Q: What chemical problem does a nanobody face on this response regulator receiver protein from Bacillota?

A: The site mixes acidic and basic side chains with nonpolar patches and exposed backbone, spread over helices and loops. A binder has to cover the nonpolar parts while compensating the polar groups for the water they lose. All structures and outcomes here are computed predictions, not measurements.

Q: The target sequence is: MTKNIALCGIEEELVSTLEHCGEFRLLRFGDEPERRGDVKLAYFLRDGPPVAFAIVGYPGAKGLTACDYLRTQNRALPILWLCSRREFEPEAKRIGVTFYGTGPPNTEQTIQGILKTIHTRVSEGGTT

The starting nanobody is: QVQLQESGGGLVQAGGSLRLSCAASGSNFSIYDMDWDRQAPGKQRELVATISSDGSTIYADSVKGRFTISRDNAKNTVYLQMNSLKPEDTAVYYCNAEVFVGRRWMNDYWGQGTQVTVSS

Modelled complex:
Amino acid sequence: MTKNIALCGIEEELVSTLEHCGEFRLLRFGDEPERRGDVKLAYFLRDGPPVAFAIVGYPGAKGLTACDYLRTQNRALPILWLCSRREFEPEAKRIGVTFYGTGPPNTEQTIQGILKTIHTRVSEGGTT
Amino acid sequence: QVQLQESGGGLVQAGGSLRLSCAASGSNFSIYDMDWDRQAPGKQRELVATISSDGSTIYADSVKGRFTISRDNAKNTVYLQMNSLKPEDTAVYYCNAEVFVGRRWMNDYWGQGTQVTVSS
Repeated sequence: MTKNIALCGIEEELVSTLEHCGEFRLLRFGDEPERRGDVKLAYFLRDGPPVAFAIVGYPGAKGLTACDYLRTQNRALPILWLCSRREFEPEAKRIGVTFYGTGPPNTEQTIQGILKTIHTRVSEGGTT
Repeated sequence: QVQLQESGGGLVQAGGSLRLSCAASGSNFSIYDMDWDRQAPGKQRELVATISSDGSTIYADSVKGRFTISRDNAKNTVYLQMNSLKPEDTAVYYCNAEVFVGRRWMNDYWGQGTQVTVSS
């Protein structure tokens, strides 16, 4: 039973790396700078198959806006936000989003942190 | 390149108001995502308010209901209206712009900061 992970604003190189891990089905939203991936994901959450976890890759103010919107549209969705600016961490905690503040999102450390967070949250959602 | 210049800081009594401005240089201001941050002496810099290019706003809990962020794309300017100021609001206030540079990566641009001092 393969769980769906939504990727909102995640660049192609990171998507390819996550795909090579082979454990999840990746659903992509908002690959272009001017498209509202969070809005498209919110519609998908209402009408589409279940999504176990979402990753938001918009940093800064854009990312906070996307995470806040997704949280107002779906209160239960586990969300990981990739953001290099620690100033945003208190607001991420307030809206119930896991903040992952690191350097460039494509480093091996960032990839391993993402996978660990997904495994933790997917395991918790498995009723145990 | 984007250059930001803050203005409007100063000394004000508690309960007073100030309006900060951040003028941005460069084209495409309407697509910038902007925020105000502040740093008090001996403390880490913290987010105050954000305004995205579509006009959506988010505020830190400590300023919600007292501060209003807004933008005027015709003047390439973002504002922070600060009402009901408290001594705890004393800080250097910084403006930040987030600008896409292809491949969805954004550069952060910062102003020099403007001092706000709230006396009791």

How do they meet?

A: Numbering runs sequentially along each chain, not by an antibody scheme. The binder's D35, D37, E98 and D108 form salt bridges around the target's R85. Its CDR2 lies against the helix bearing target A61, L64 and T65, and its CDR3 reaches the target's G9–E11 loop. Each variant is built on, and compared with, the best design so far, the incumbent.

Q: What does D54->S do in the binder's CDR2?

A: It comes out far behind in the prediction. D54 has no persistent target contact, yet with serine the model cannot place the binder reliably. A negative charge is lost, but the contacts do not explain the result.

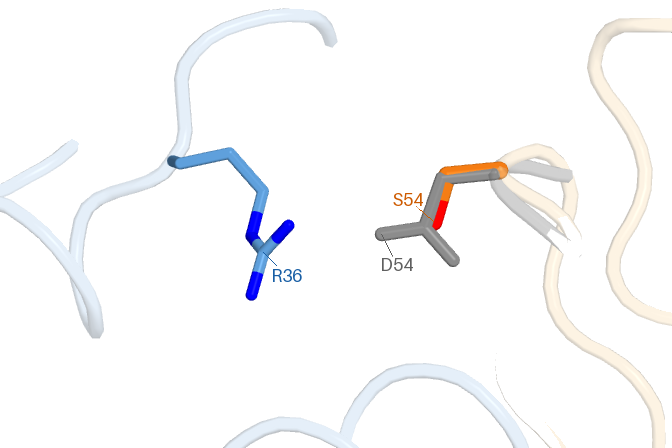
D54->S near target R36, overlaid on the earlier pose, with the old side chain gray, the new one orange and target residues blue. In every panel, a dashed line is a polar contact in that particular model; the text goes by what most predictions agree on, which may be fewer bonds.

Q: And D54->G + R104->P?

A: The pair is expected to reduce affinity sharply, and the binding mode becomes uncertain. In CDR3, R104 lies along target G9, I10 and E11 and hydrogen-bonds to the backbone of G9 and G30. Proline cannot donate such bonds, though losing D54 may be damaging enough alone.

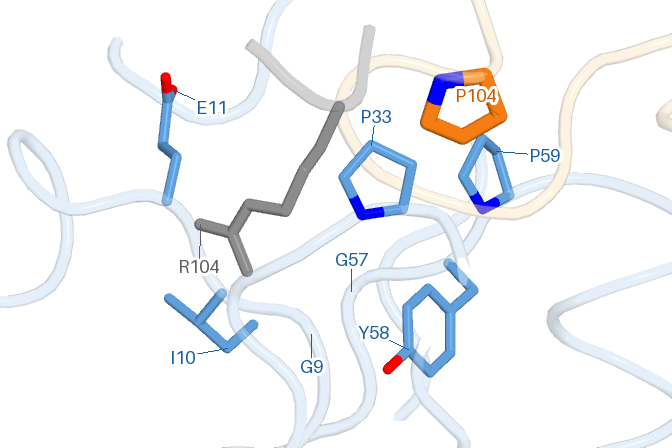
R104->P overlaid on the earlier pose, near target G9, I10, E11 and P59.

Q: How does I58->K fare in CDR2?

A: It is predicted to bind much more weakly, with no dependable pose. I58 rests against target L64 and T65. Lysine probably suits that largely nonpolar patch poorly, being flexible and costly to pull out of water.

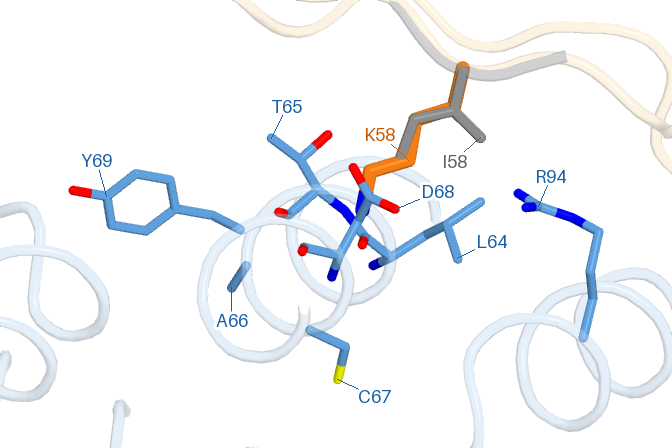
I58->K overlaid on the earlier pose, near target L64, T65 and D68.

Q: What about S56->T + I58->V + E98->Q?

A: The prediction puts this variant far behind and finds no convincing complex. S56 has no regular partner, and valine offers target L64 and T65 one carbon less. E98, in CDR3, touches target G60, hydrogen-bonds to the A61 backbone and pairs with R85. Glutamine cannot keep that salt bridge, a plausible cause that is not isolated here.

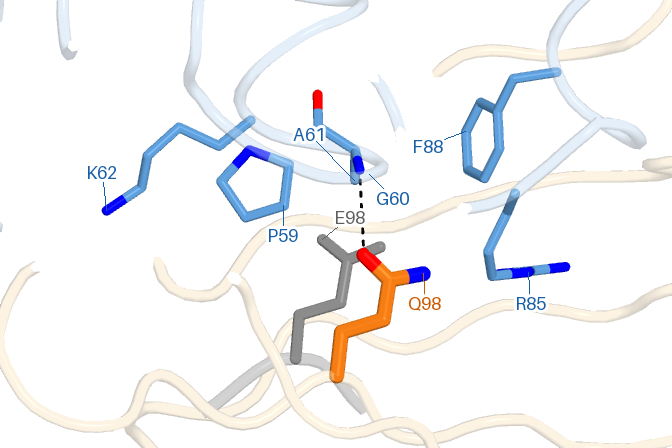
E98->Q with target G60, A61, K62 and R85.

Q: What comes of D33->E + W105->L?

A: A large drop in affinity is expected, and the binder's placement is unclear. D33 in CDR1 lies against target K62, and W105 in CDR3 against target P105. Glutamate moves the charge outward, while leucine removes a ring suited to stacking on proline. Either could matter.

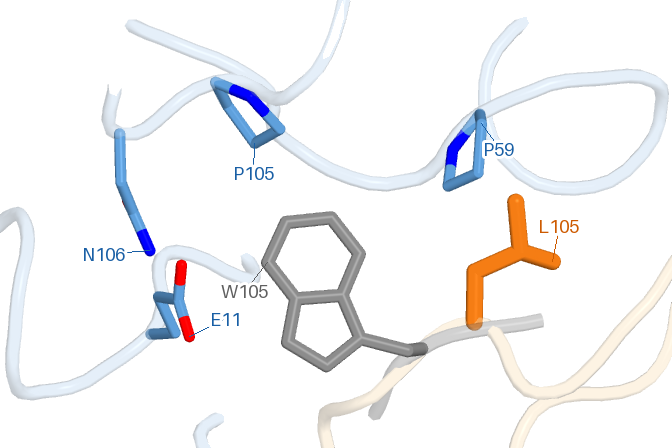
W105->L overlaid on the earlier pose, near target P59 and P105.

Q: And M34->L + S56->V + I58->T?

A: This set also falls far behind in the prediction, without a settled pose. Of the three original residues, only I58 keeps steady contact with the target. Threonine is smaller and more polar, so it may cover target L64 and T65 less well, though the other changes could affect the binder's own shape.

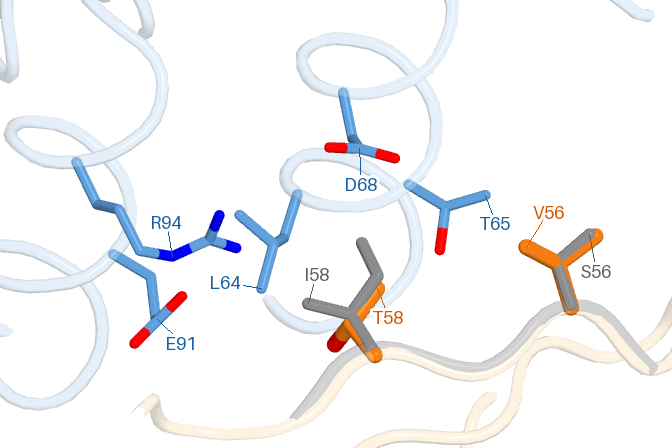
I58->T + S56->V overlaid on the earlier pose, near target L64, T65 and D68.

Q: What does Y59->S do in CDR2?

A: It is predicted to bind more tightly and becomes the incumbent. Tyrosine and serine both only graze target E91, and elsewhere the binder's D108 loses its salt bridge to target R85. These contacts do not account for the gain.

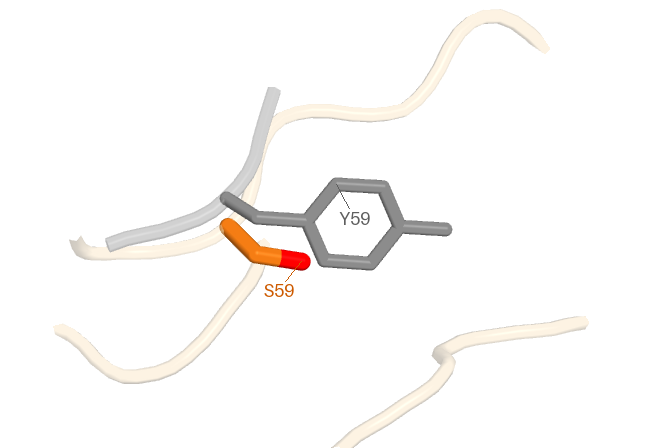
Y59->S, with no target residue close enough to be drawn.

Q: With S59 carried forward, how does T50->W fare?

A: It comes out far behind in the prediction, and no credible complex emerges. T50 in CDR2 sits against target A61, whose tiny side chain lets the helix approach closely. There is probably too little room for tryptophan.

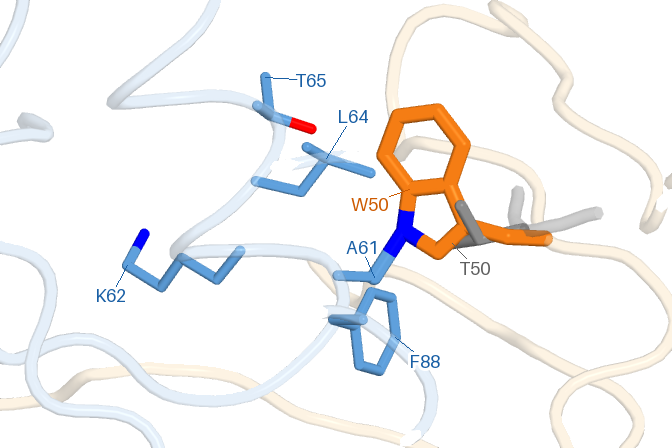
T50->W with target A61, L64, T65 and F88.

Q: What about S59->K?

A: Lysine is expected to reduce affinity, so serine stays. It only brushes target E91, forming no salt bridge despite the opposite charge. The binder's D108 regains its bridge to target R85, so that bridge is a poor guide to the outcome. Serine leads both larger residues here, for no reason evident in the contacts.

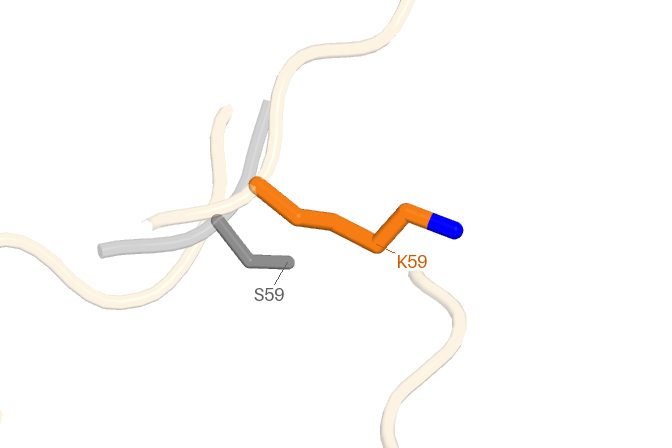
S59->K, with no target residue near enough to appear.

Q: And T50->R + E98->P + F100->I?

A: Much weaker binding is predicted, with the pose unresolved. Arginine brings bulk and charge to the spot beside target A61, and proline removes the acid that pairs with target R85. Isoleucine replaces the CDR3 ring that touches target R35, P59 and K62. Any of the three could contribute.

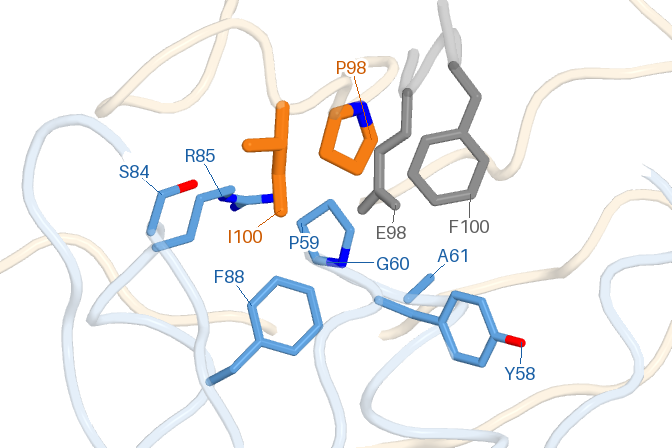
E98->P + F100->I overlaid on the earlier pose, near target P59, A61 and R85.

Q: How does D33->N + T50->V do?

A: The pair trails far behind in the prediction, and the model finds no firm placement. In the incumbent, D33 touches target A61 and forms a salt bridge with target K62, which neutral asparagine cannot do. Valine keeps threonine's shape but lacks its hydroxyl. The loss may therefore reflect polar chemistry more than size, at either position.

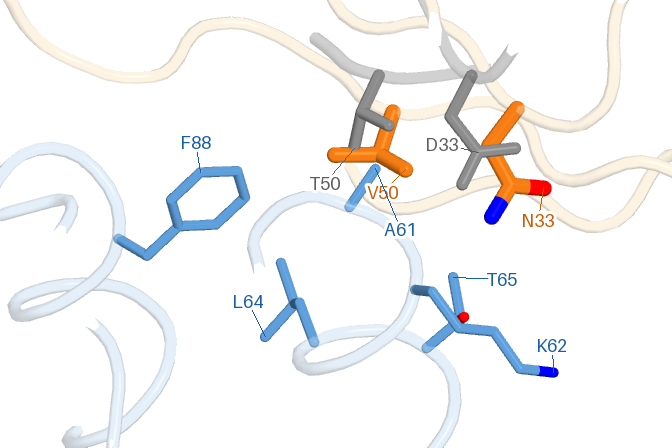
D33->N + T50->V with target A61, K62 and F88.

Q: What follows from E98->F + F100->Y?

A: Affinity is expected to fall steeply, and no trustworthy pose remains. Phenylalanine supplies neither E98's charge for target R85 nor its hydrogen bond to the target's A61 backbone. Tyrosine adds a hydroxyl to the ring beside target P59, but its own effect cannot be separated.

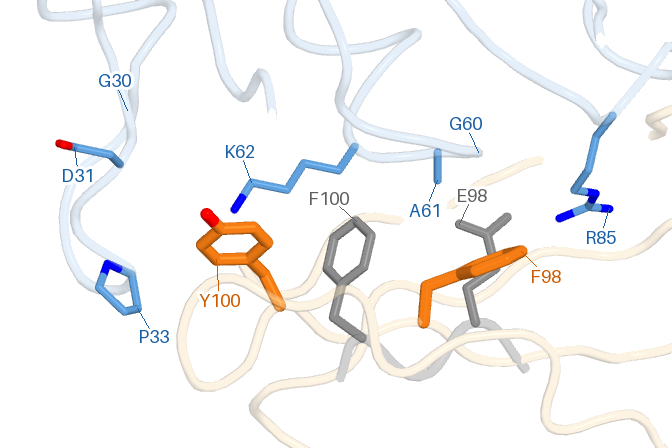
E98->F + F100->Y with target P33, A61, K62 and R85.

Q: And D35->E + F100->L + R103->H?

A: This variant is predicted to bind far more weakly, with its position in doubt. D35 in CDR1 pairs with target R85, and a longer acid may crowd that spot. Leucine gives up the flat ring beside target P59, and histidine may not reach the target D31 backbone that R103 hydrogen-bonds from CDR3. The cause could be shared.

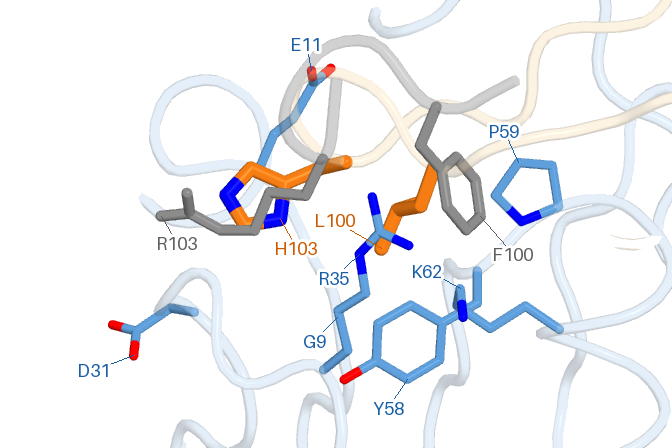
R103->H + F100->L overlaid on the earlier pose, near target D31, R35 and P59.

Q: What does N96->Y + F100->W do in CDR3?

A: It comes out ahead in the prediction and is the new incumbent. N96 makes only glancing contact with target R85, whereas tyrosine lies against it. W100 keeps target P59 and exchanges R35 and K62 for G9, E11, G57 and Y58, suggesting that the broader ring covers these loops well.

Elsewhere, binder T50 gains contact with target F88, S52 with target T65, and W105 with target P59. Binder R45 loses its salt bridge to target E87, and binder D61 no longer rests against target R94. Neither change can be credited alone.

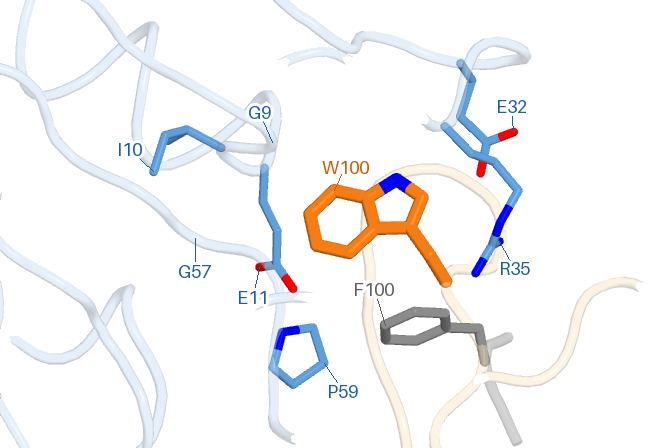
F100->W with target G9, E11, G57 and P59.

Q: On that background, what about D35->V + S52->T + Y96->N?

A: Together they are expected to enhance affinity, and all three are kept. Valine gives up D35's salt bridge and only skims target A61, R85 and F88. That may relieve crowding among the binder's acids, since D37 and E98 still pair with R85. In CDR2, T52 adds target A61 to the T65 contact, plausibly through its extra methyl. The restored N96 hydrogen-bonds to target R85.

Binder D61 also gains a backbone hydrogen bond with target E91 and contact with R94. Binder W110 meets target R85, while W100 loses target G9. How the gain divides among the changes is unknown.

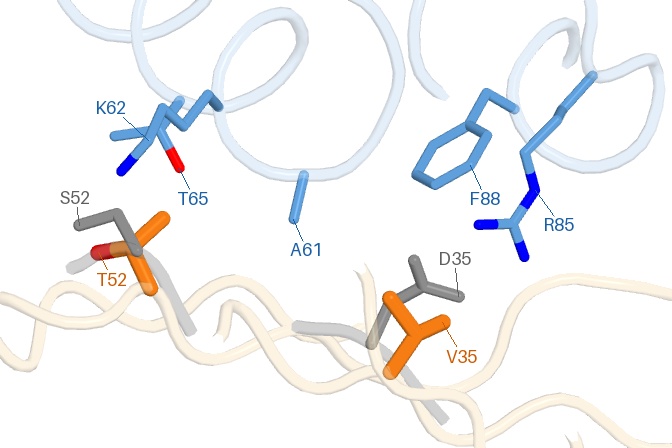
D35->V + S52->T with target A61, T65, R85 and F88.

Q: Which design is best overall?

A: The one carrying D35->V + S52->T + Y59->S + F100->W. It comes out far ahead of the start in the prediction, with a confidently modelled interface.

Its sequence is: QVQLQESGGGLVQAGGSLRLSCAASGSNFSIYDMVWDRQAPGKQRELVATITSDGSTISADSVKGRFTISRDNAKNTVYLQMNSLKPEDTAVYYCNAEVWVGRRWMNDYWGQGTQVTVSS

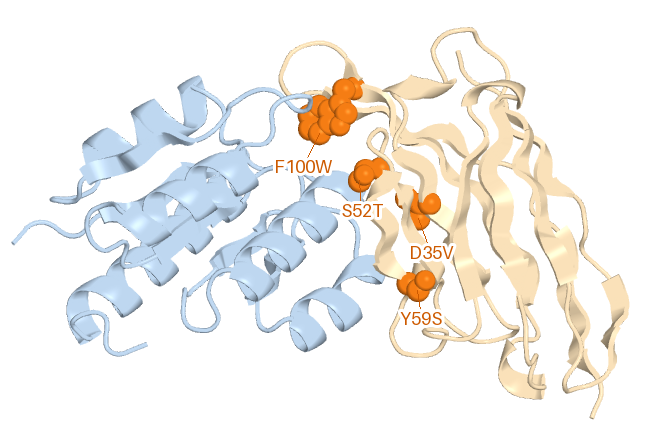
The final complex, with the target pale blue, the binder pale orange and side chains that differ from the start as orange spheres.

Q: What does this target want from a binder?

A: The predictions favor surrounding target R85 with the binder's acidic D37 and E98, polar N96 and aromatic W110, with no acid needed at binder position 35. They also favor matched charges nearby: binder D33 with target K62, D54 with target R36, and R103 with target D31. Binder R104 supplies hydrogen bonds to the backbone of target G9 and I10.

Along the target's helices, they favor compact threonines at binder positions 50 and 52 beside A61, I58 against L64 and T65, and framework L47 against F88. The favored CDR3 has a broad ring, W100, finally settled against target P33, P59 and K62.

Single changes argue against bulk at binder position 50, lysine at 58 or 59, and replacing D54 with serine. Every variant altering D33 or E98 also falls far behind in the prediction, though always with other changes, so the case for keeping those two is suggestive but less direct.